The target is a DUF4468 domain-containing protein from Bacteroidota. The site considered here is a set of strands and their connecting loops, bordered by helical residues.

Target sequence: MKSIPLVALILLSSGLFAQDLAELDRRNGFKDLKLGTPIDSVQGAVFKKEIKEKNEFPAKLYEVENDAYKTIGEVRVKKIEVKTYKDKVYEIIVITQKDIRLMKGMEKSFGKPAYMTPTDSYNWNTKTLSLTFRDHSKNELRLTYRCYPLLQQMRLDKGKKIDDIAADF

The starting design is a helical minibinder of 69 residues: ETQVARLDRRGLPALEGFKEKNGPGVDLQALVDELEAALKKVDAQGREITDDEIQDAFDEAAYIVLNSQ

At the outset, the binder's first helix lies along the target's Lys112 to Pro118. Its third helix crosses the strands bearing the target's Asn123, Asn125, Thr132 and Arg146, and reaches Tyr148 in a neighboring helix. However plausible they look, all the structures and binding outcomes below are computed rather than measured.

The first candidate changes the binder's Leu12 to Ile, and the predicted verdict is neutral for binding. Neither side chain keeps a steady contact with the target from this position in the first helix, so exchanging one hydrophobic isomer for another probably matters little. The binder's Phe58 stops touching the target's Asn123, at no apparent cost. The starting design is retained.

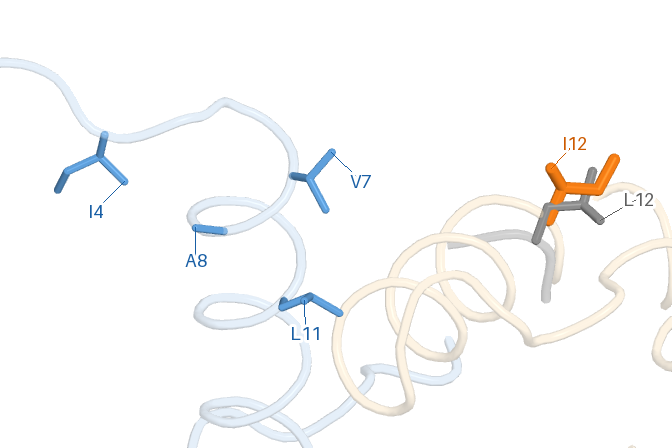
Leu12 to Ile, with the old side chain in gray, the new one in orange, and the target's Ile4, Val7, Ala8 and Leu11 in blue. In every panel, a dashed line is a polar contact in that particular model; the discussion ignores those that don't recur across predictions.

Asp59 to Asn, within the binder's third helix, is predicted to favor binding. The aspartate forms a salt bridge with the target's Arg146. In a shifted pose, the asparagine instead hydrogen bonds to the target's Asn125 and Ser130 and rests against Tyr148. An amide can both donate and accept hydrogen bonds, which may suit this polar patch better than a carboxylate that only accepts them. The binder's Asp56 also gains a salt bridge to the target's Lys54 and a hydrogen bond to Tyr148. This becomes the best design so far.

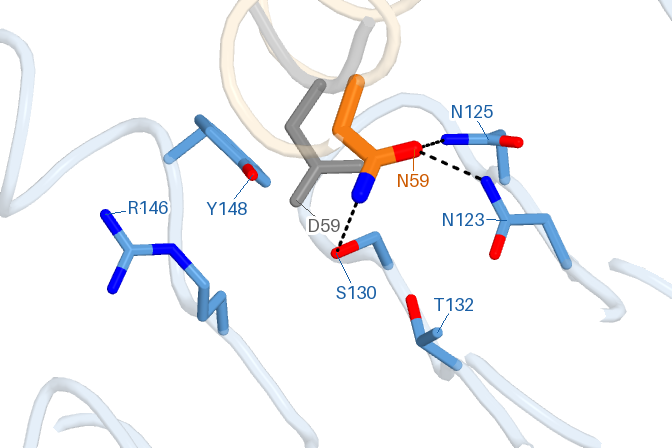
Asp59 to Asn, with the target's Asn123, Asn125, Ser130, Thr132, Arg146 and Tyr148.

If Arg10 to Ile and Leu35 to Met are made together, affinity is expected to fall sharply. The binder's Arg10, in the first helix, only grazes the target's Thr117, while its Leu35, in the second, has no lasting target contact. The candidate cannot be placed reliably on the target, so contacts do not explain the loss, and neither substitution can be blamed alone. Both are dropped.

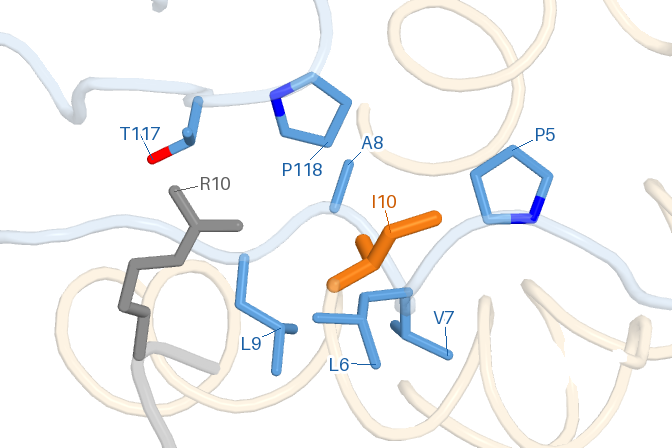
Arg10 to Ile, laid onto the earlier design's pose, with the target's Pro5 through Leu9, Thr117 and Pro118.

With Leu35 to Val and Asn59 to Ile, modelled engagement of the target wanes greatly. Isoleucine cannot make the side-chain hydrogen bonds that the binder's Asn59 offers the target's Asn125 and Ser130, and valine at position 35 might disturb the binder's own packing. With no trustworthy pose, these remain guesses. The best design so far is unchanged.

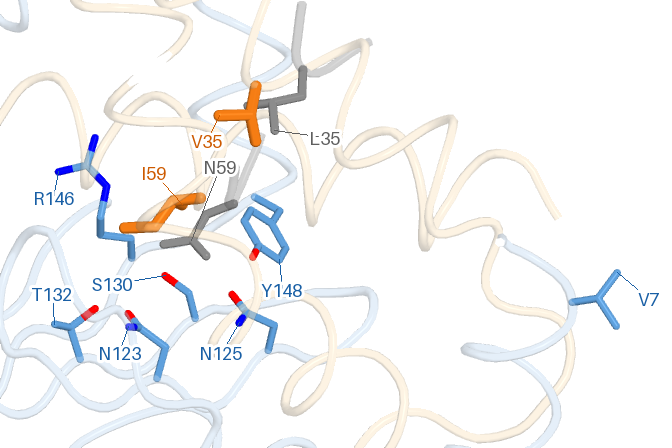
Asn59 to Ile and Leu35 to Val, with target residues including Asn125, Ser130, Arg146 and Tyr148.

Following Lys21 to Gln, the complex is predicted to be far more stable. The lysine, in the binder's first helix, merely brushes the target's Phe17 and Lys112. Glutamine sits against the target's Leu21 and hydrogen bonds to the backbone of its Lys112 and Asn123. A shorter, neutral amide seems well matched to these exposed backbone groups, and it also removes a positive charge from beside a target lysine. Gln21 is carried forward.

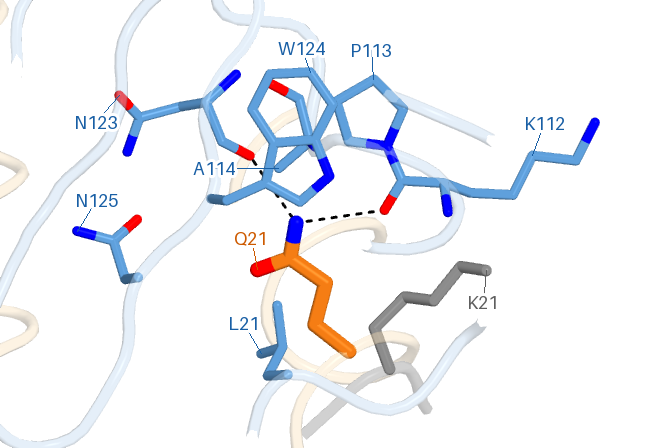
Lys21 to Gln, with the target's Leu21, Lys112 through Ala114, and Asn123 through Asn125.

The computed effect of Leu7 to Ile on binding is favorable. Near the start of the binder's first helix, leucine hardly reaches the target's Pro118, whereas isoleucine packs against it. Branching closer to the backbone may put nonpolar surface where the proline ring can meet it. The binder's Arg10 also settles against the target's Thr117. This candidate is now the best design so far.

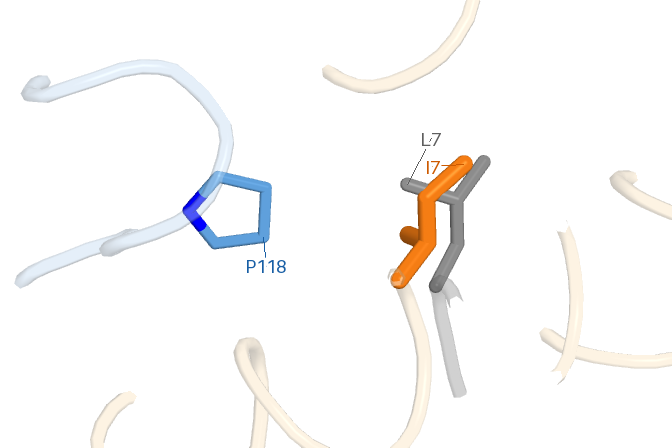
Leu7 to Ile, with the target's Pro118.

For Arg10 to Glu, the predicted verdict is neutral. Both residues lean on the target's Pro118 and use their own backbone to hydrogen bond to Thr117, and neither interaction needs a particular charge. Arginine's additional contacts with Thr117 disappear, while the binder's Asn59 gains a hydrogen bond to the target's Thr132, perhaps balancing the loss. The substitution is not adopted.

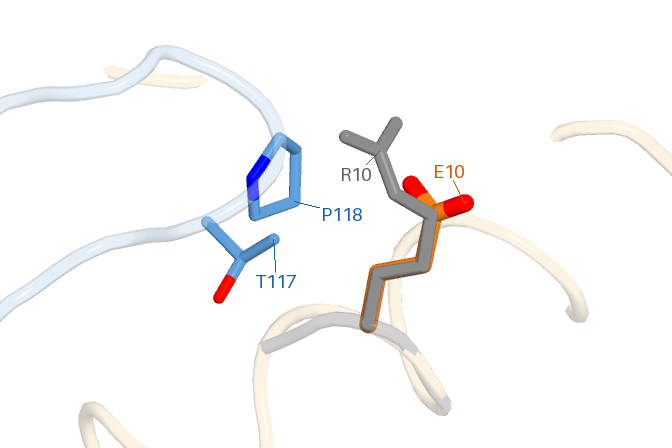
Arg10 to Glu, with the target's Thr117 and Pro118.

Ala14 to Met, within the binder's first helix, has a neutral influence on predicted binding. Alanine touches the target's Met116 and shares a backbone hydrogen bond with Tyr115. Methionine loses that bond but reaches both Met116 and Pro118. Elsewhere, the binder's Gln21 gains packing while its Arg10 and Ile54 lose some, so the extra bulk appears only to trade contacts. Ala14 stays.

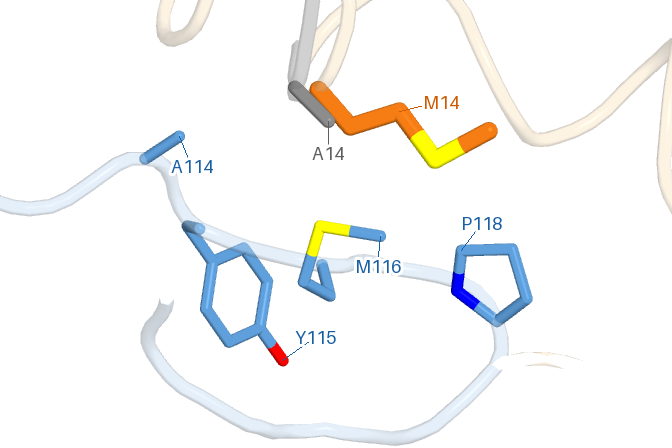
Ala14 to Met, with the target's Ala114, Tyr115, Met116 and Pro118.

In the event of Tyr63 to Phe, affinity is expected to stay about the same. From the binder's third helix, either ring lies against the target's Lys127, Tyr148, Pro149 and Gln152. Removing the hydroxyl costs a hydrogen bond to Gln152, but in this design the ring's packing seems sufficient. The best design so far keeps its tyrosine.

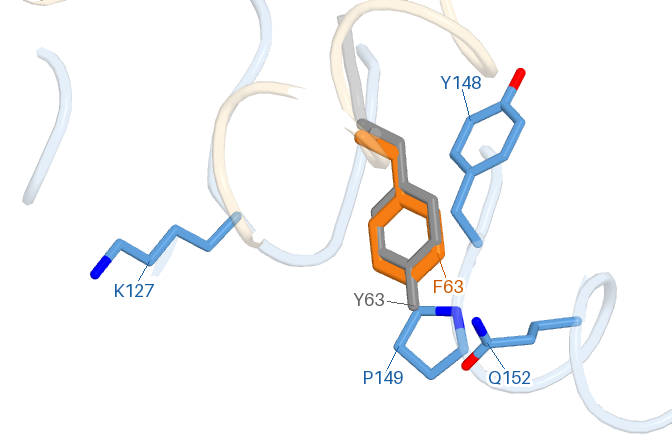
Tyr63 to Phe, with the target's Lys127, Tyr148, Pro149 and Gln152.

In the candidate combining Phe18 to Val and Gln55 to Ile, predicted engagement of the target intensifies. At binder position 18, either residue only skims the target's Ala114 and Asn125. At position 55, in the third helix, glutamine's hydrogen bonds to the target's Thr119, Ser121 and Asn123 give way to isoleucine packing against Thr119, Ser121, Thr132 and Arg134. Threonine methyl groups and the stem of an arginine can offer a hydrophobic seat even on a polar surface.

The binder's Asn22 also gains a hydrogen bond to the backbone of the target's Asn125, and the binder's Asp52 pairs with Arg134, although binder residues Arg10 and Ile54 lose contacts. Neither substitution is tested alone, so the credit belongs to the pair, and both are carried forward.

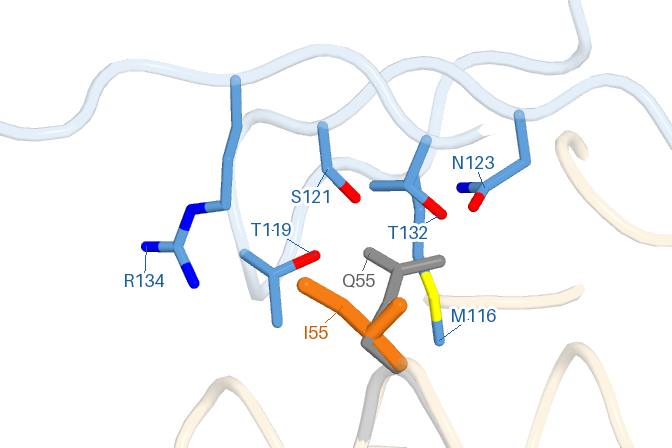
Gln55 to Ile, with the target's Met116, Thr119, Ser121, Asn123, Thr132 and Arg134.

Following Ile7 to Met, the modelled complex is much less stable. The isoleucine by now touches the target's Pro118 only lightly, and methionine finds no steady partner. The pose shifts, and the binder's Arg10, Ala14 and Gln21 lose contacts with the target's Pro118, Met116 and Lys112, respectively. One light contact hardly explains so large a loss, but the compact isoleucine may help seat the whole first helix. Ile7 is retained.

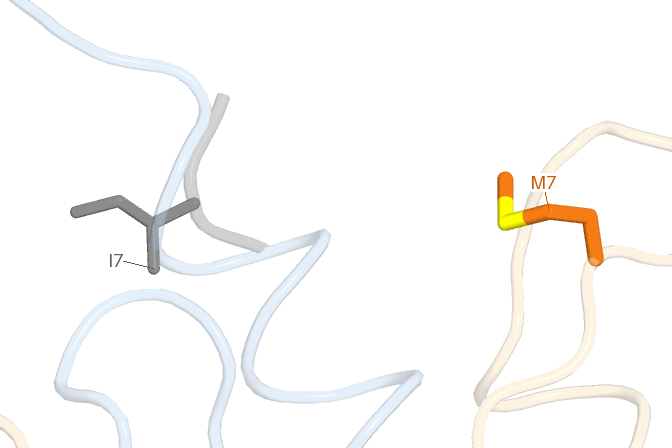
Ile7 to Met, with the old binder laid onto the new pose and no target residue close enough to draw.

The predicted effect of Ile54 to Glu on binding is detrimental. This third-helix isoleucine nestles against the target's Met116 and Thr119, whereas glutamate holds no lasting contact and the binder takes a different pose. A carboxylate is costly to remove from water and probably finds too little compensation beside the methionine. The candidate is set aside.

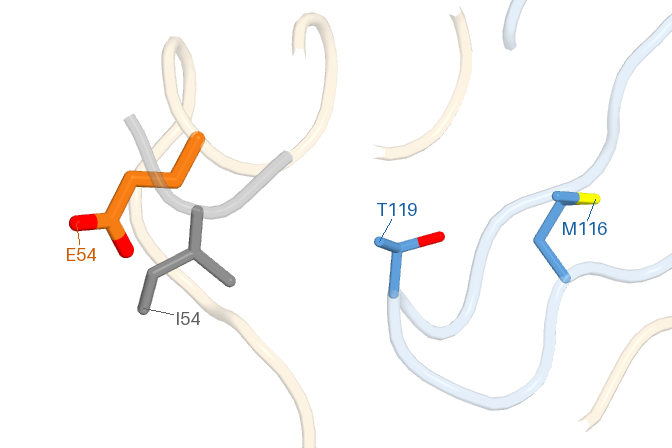
Ile54 to Glu, with the target's Met116 and Thr119.

For Gln21 to Met, the computed verdict is strongly destabilizing for binding. The binder's glutamine at this stage hydrogen bonds to the target's backbone at Lys112, Asn123 and Asn125. Methionine has a similar length but no amide, and makes only glancing contact with the target's Leu11, Leu12 and Gly15. The pose shifts, and the binder's Arg10 and Ala14 lose their packing. Since lysine also does far worse here, the amide itself is probably what matters. Gln21 stays.

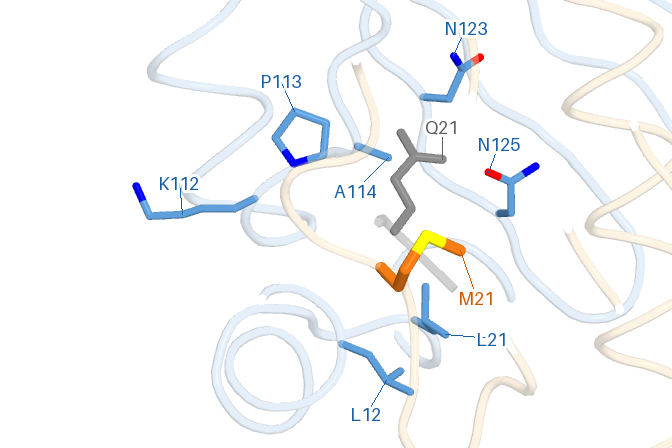
Gln21 to Met, with target residues including Leu12, Leu21, Lys112, Asn123 and Asn125.

Asn59 to Ile, now made alone within the binder's third helix, is predicted to disfavor binding. Asparagine hydrogen bonds to the target's Asn123, Asn125, Ser130 and Thr132. Isoleucine fits against Ser130, Arg146 and Tyr148, but that apparently cannot replace the polar network. The binder's Asp56 also loses its links to the target's Lys54 and Tyr148. The earlier pairing with Leu35 to Val shows a larger loss, though the two candidates come from different parent designs. Asn59 is kept.

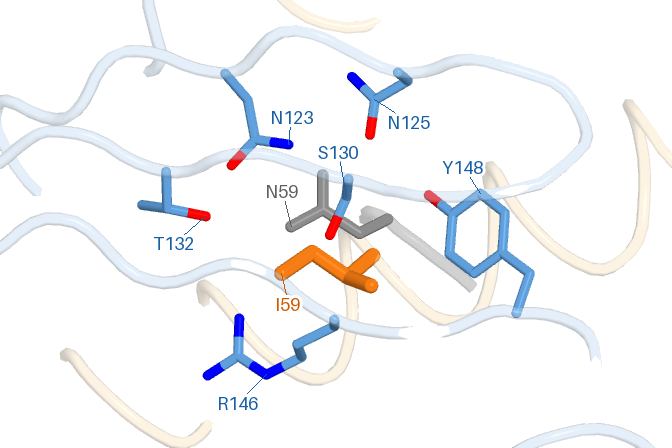
Asn59 to Ile, with the target's Asn123, Asn125, Ser130, Thr132, Arg146 and Tyr148.

When Tyr63 to Phe is repeated on the best design so far, which now carries Val18 and Ile55, affinity is expected to decrease. As before, the ring keeps its packing partners and loses the hydrogen bond to the target's Gln152, but this time the pose shifts. The hydroxyl's value seems to depend on the rest of the interface, for reasons the local contacts do not reveal. Tyr63 remains.

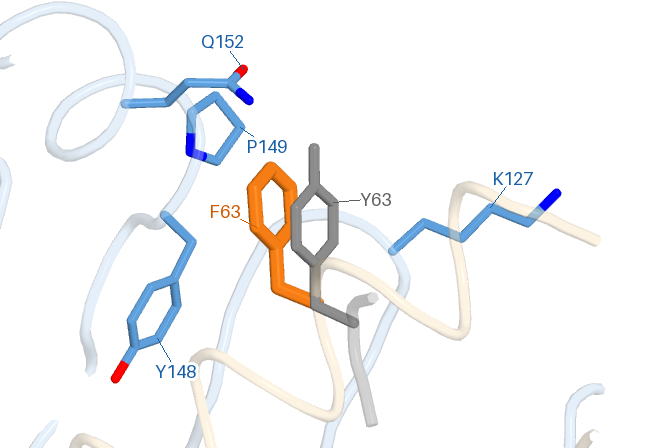
Tyr63 to Phe, with the old binder laid onto the new pose and the target's Lys127, Tyr148, Pro149 and Gln152.

When Arg10 to Glu is likewise repeated, predicted engagement of the target strengthens. Both side chains simply rest on the target's Pro118, so the contacts do not explain the gain. One possibility is that arginine, having already lost its hold on the target's Thr117, now has less to give up. Glu10 is carried forward.

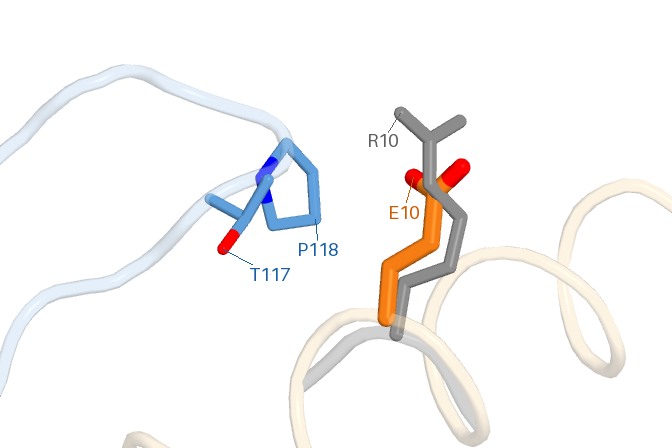
Arg10 to Glu, beside the target's Thr117 and Pro118.

This candidate is the best overall and is predicted to bind far better than the start, with a confidently modelled interface. It carries Leu7 to Ile, Arg10 to Glu, Phe18 to Val, Lys21 to Gln, Gln55 to Ile and Asp59 to Asn.

Final sequence: ETQVARIDREGLPALEGVKEQNGPGVDLQALVDELEAALKKVDAQGREITDDEIIDAFNEAAYIVLNSQ

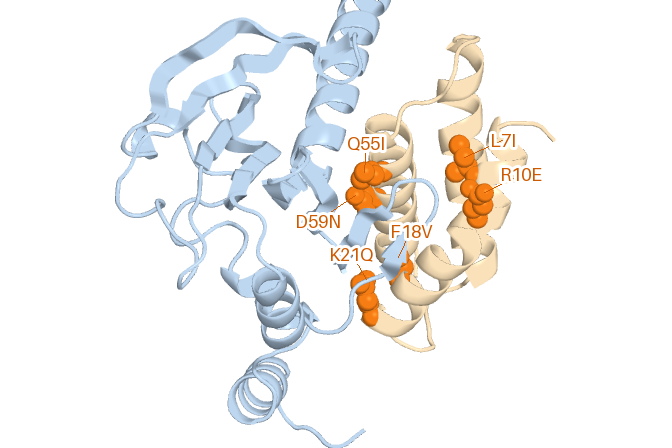
The whole final complex, with the target in pale blue, the binder in pale orange, and side chains that differ from the start as orange spheres.

Against this target, the predictions favor neutral amides at binder positions 21 and 59: glutamine to meet the target's backbone at Lys112, Asn123 and Asn125, and asparagine to bond across its polar strands. Around the target's Met116 to Thr119, they favor nonpolar binder residues, namely Ile7, Ile54 and Ile55, the last tested only alongside Val18. Alanine is enough at position 14, while glutamate at 10 and the hydroxyl of Tyr63 help only in the later designs. In the final model, the binder's Asp51, Asp52, Asp56 and Glu60 form salt bridges among the target's Lys54, Arg134, Arg142, Arg146 and Arg155, though no substitution tests them.

The predictions disfavor methionine at binder position 7, lysine or methionine at 21, glutamate at 54, and aspartate or isoleucine at 59. Leu35 is best left alone as a precaution, since both candidates that alter it fare badly, although each also carries another substitution.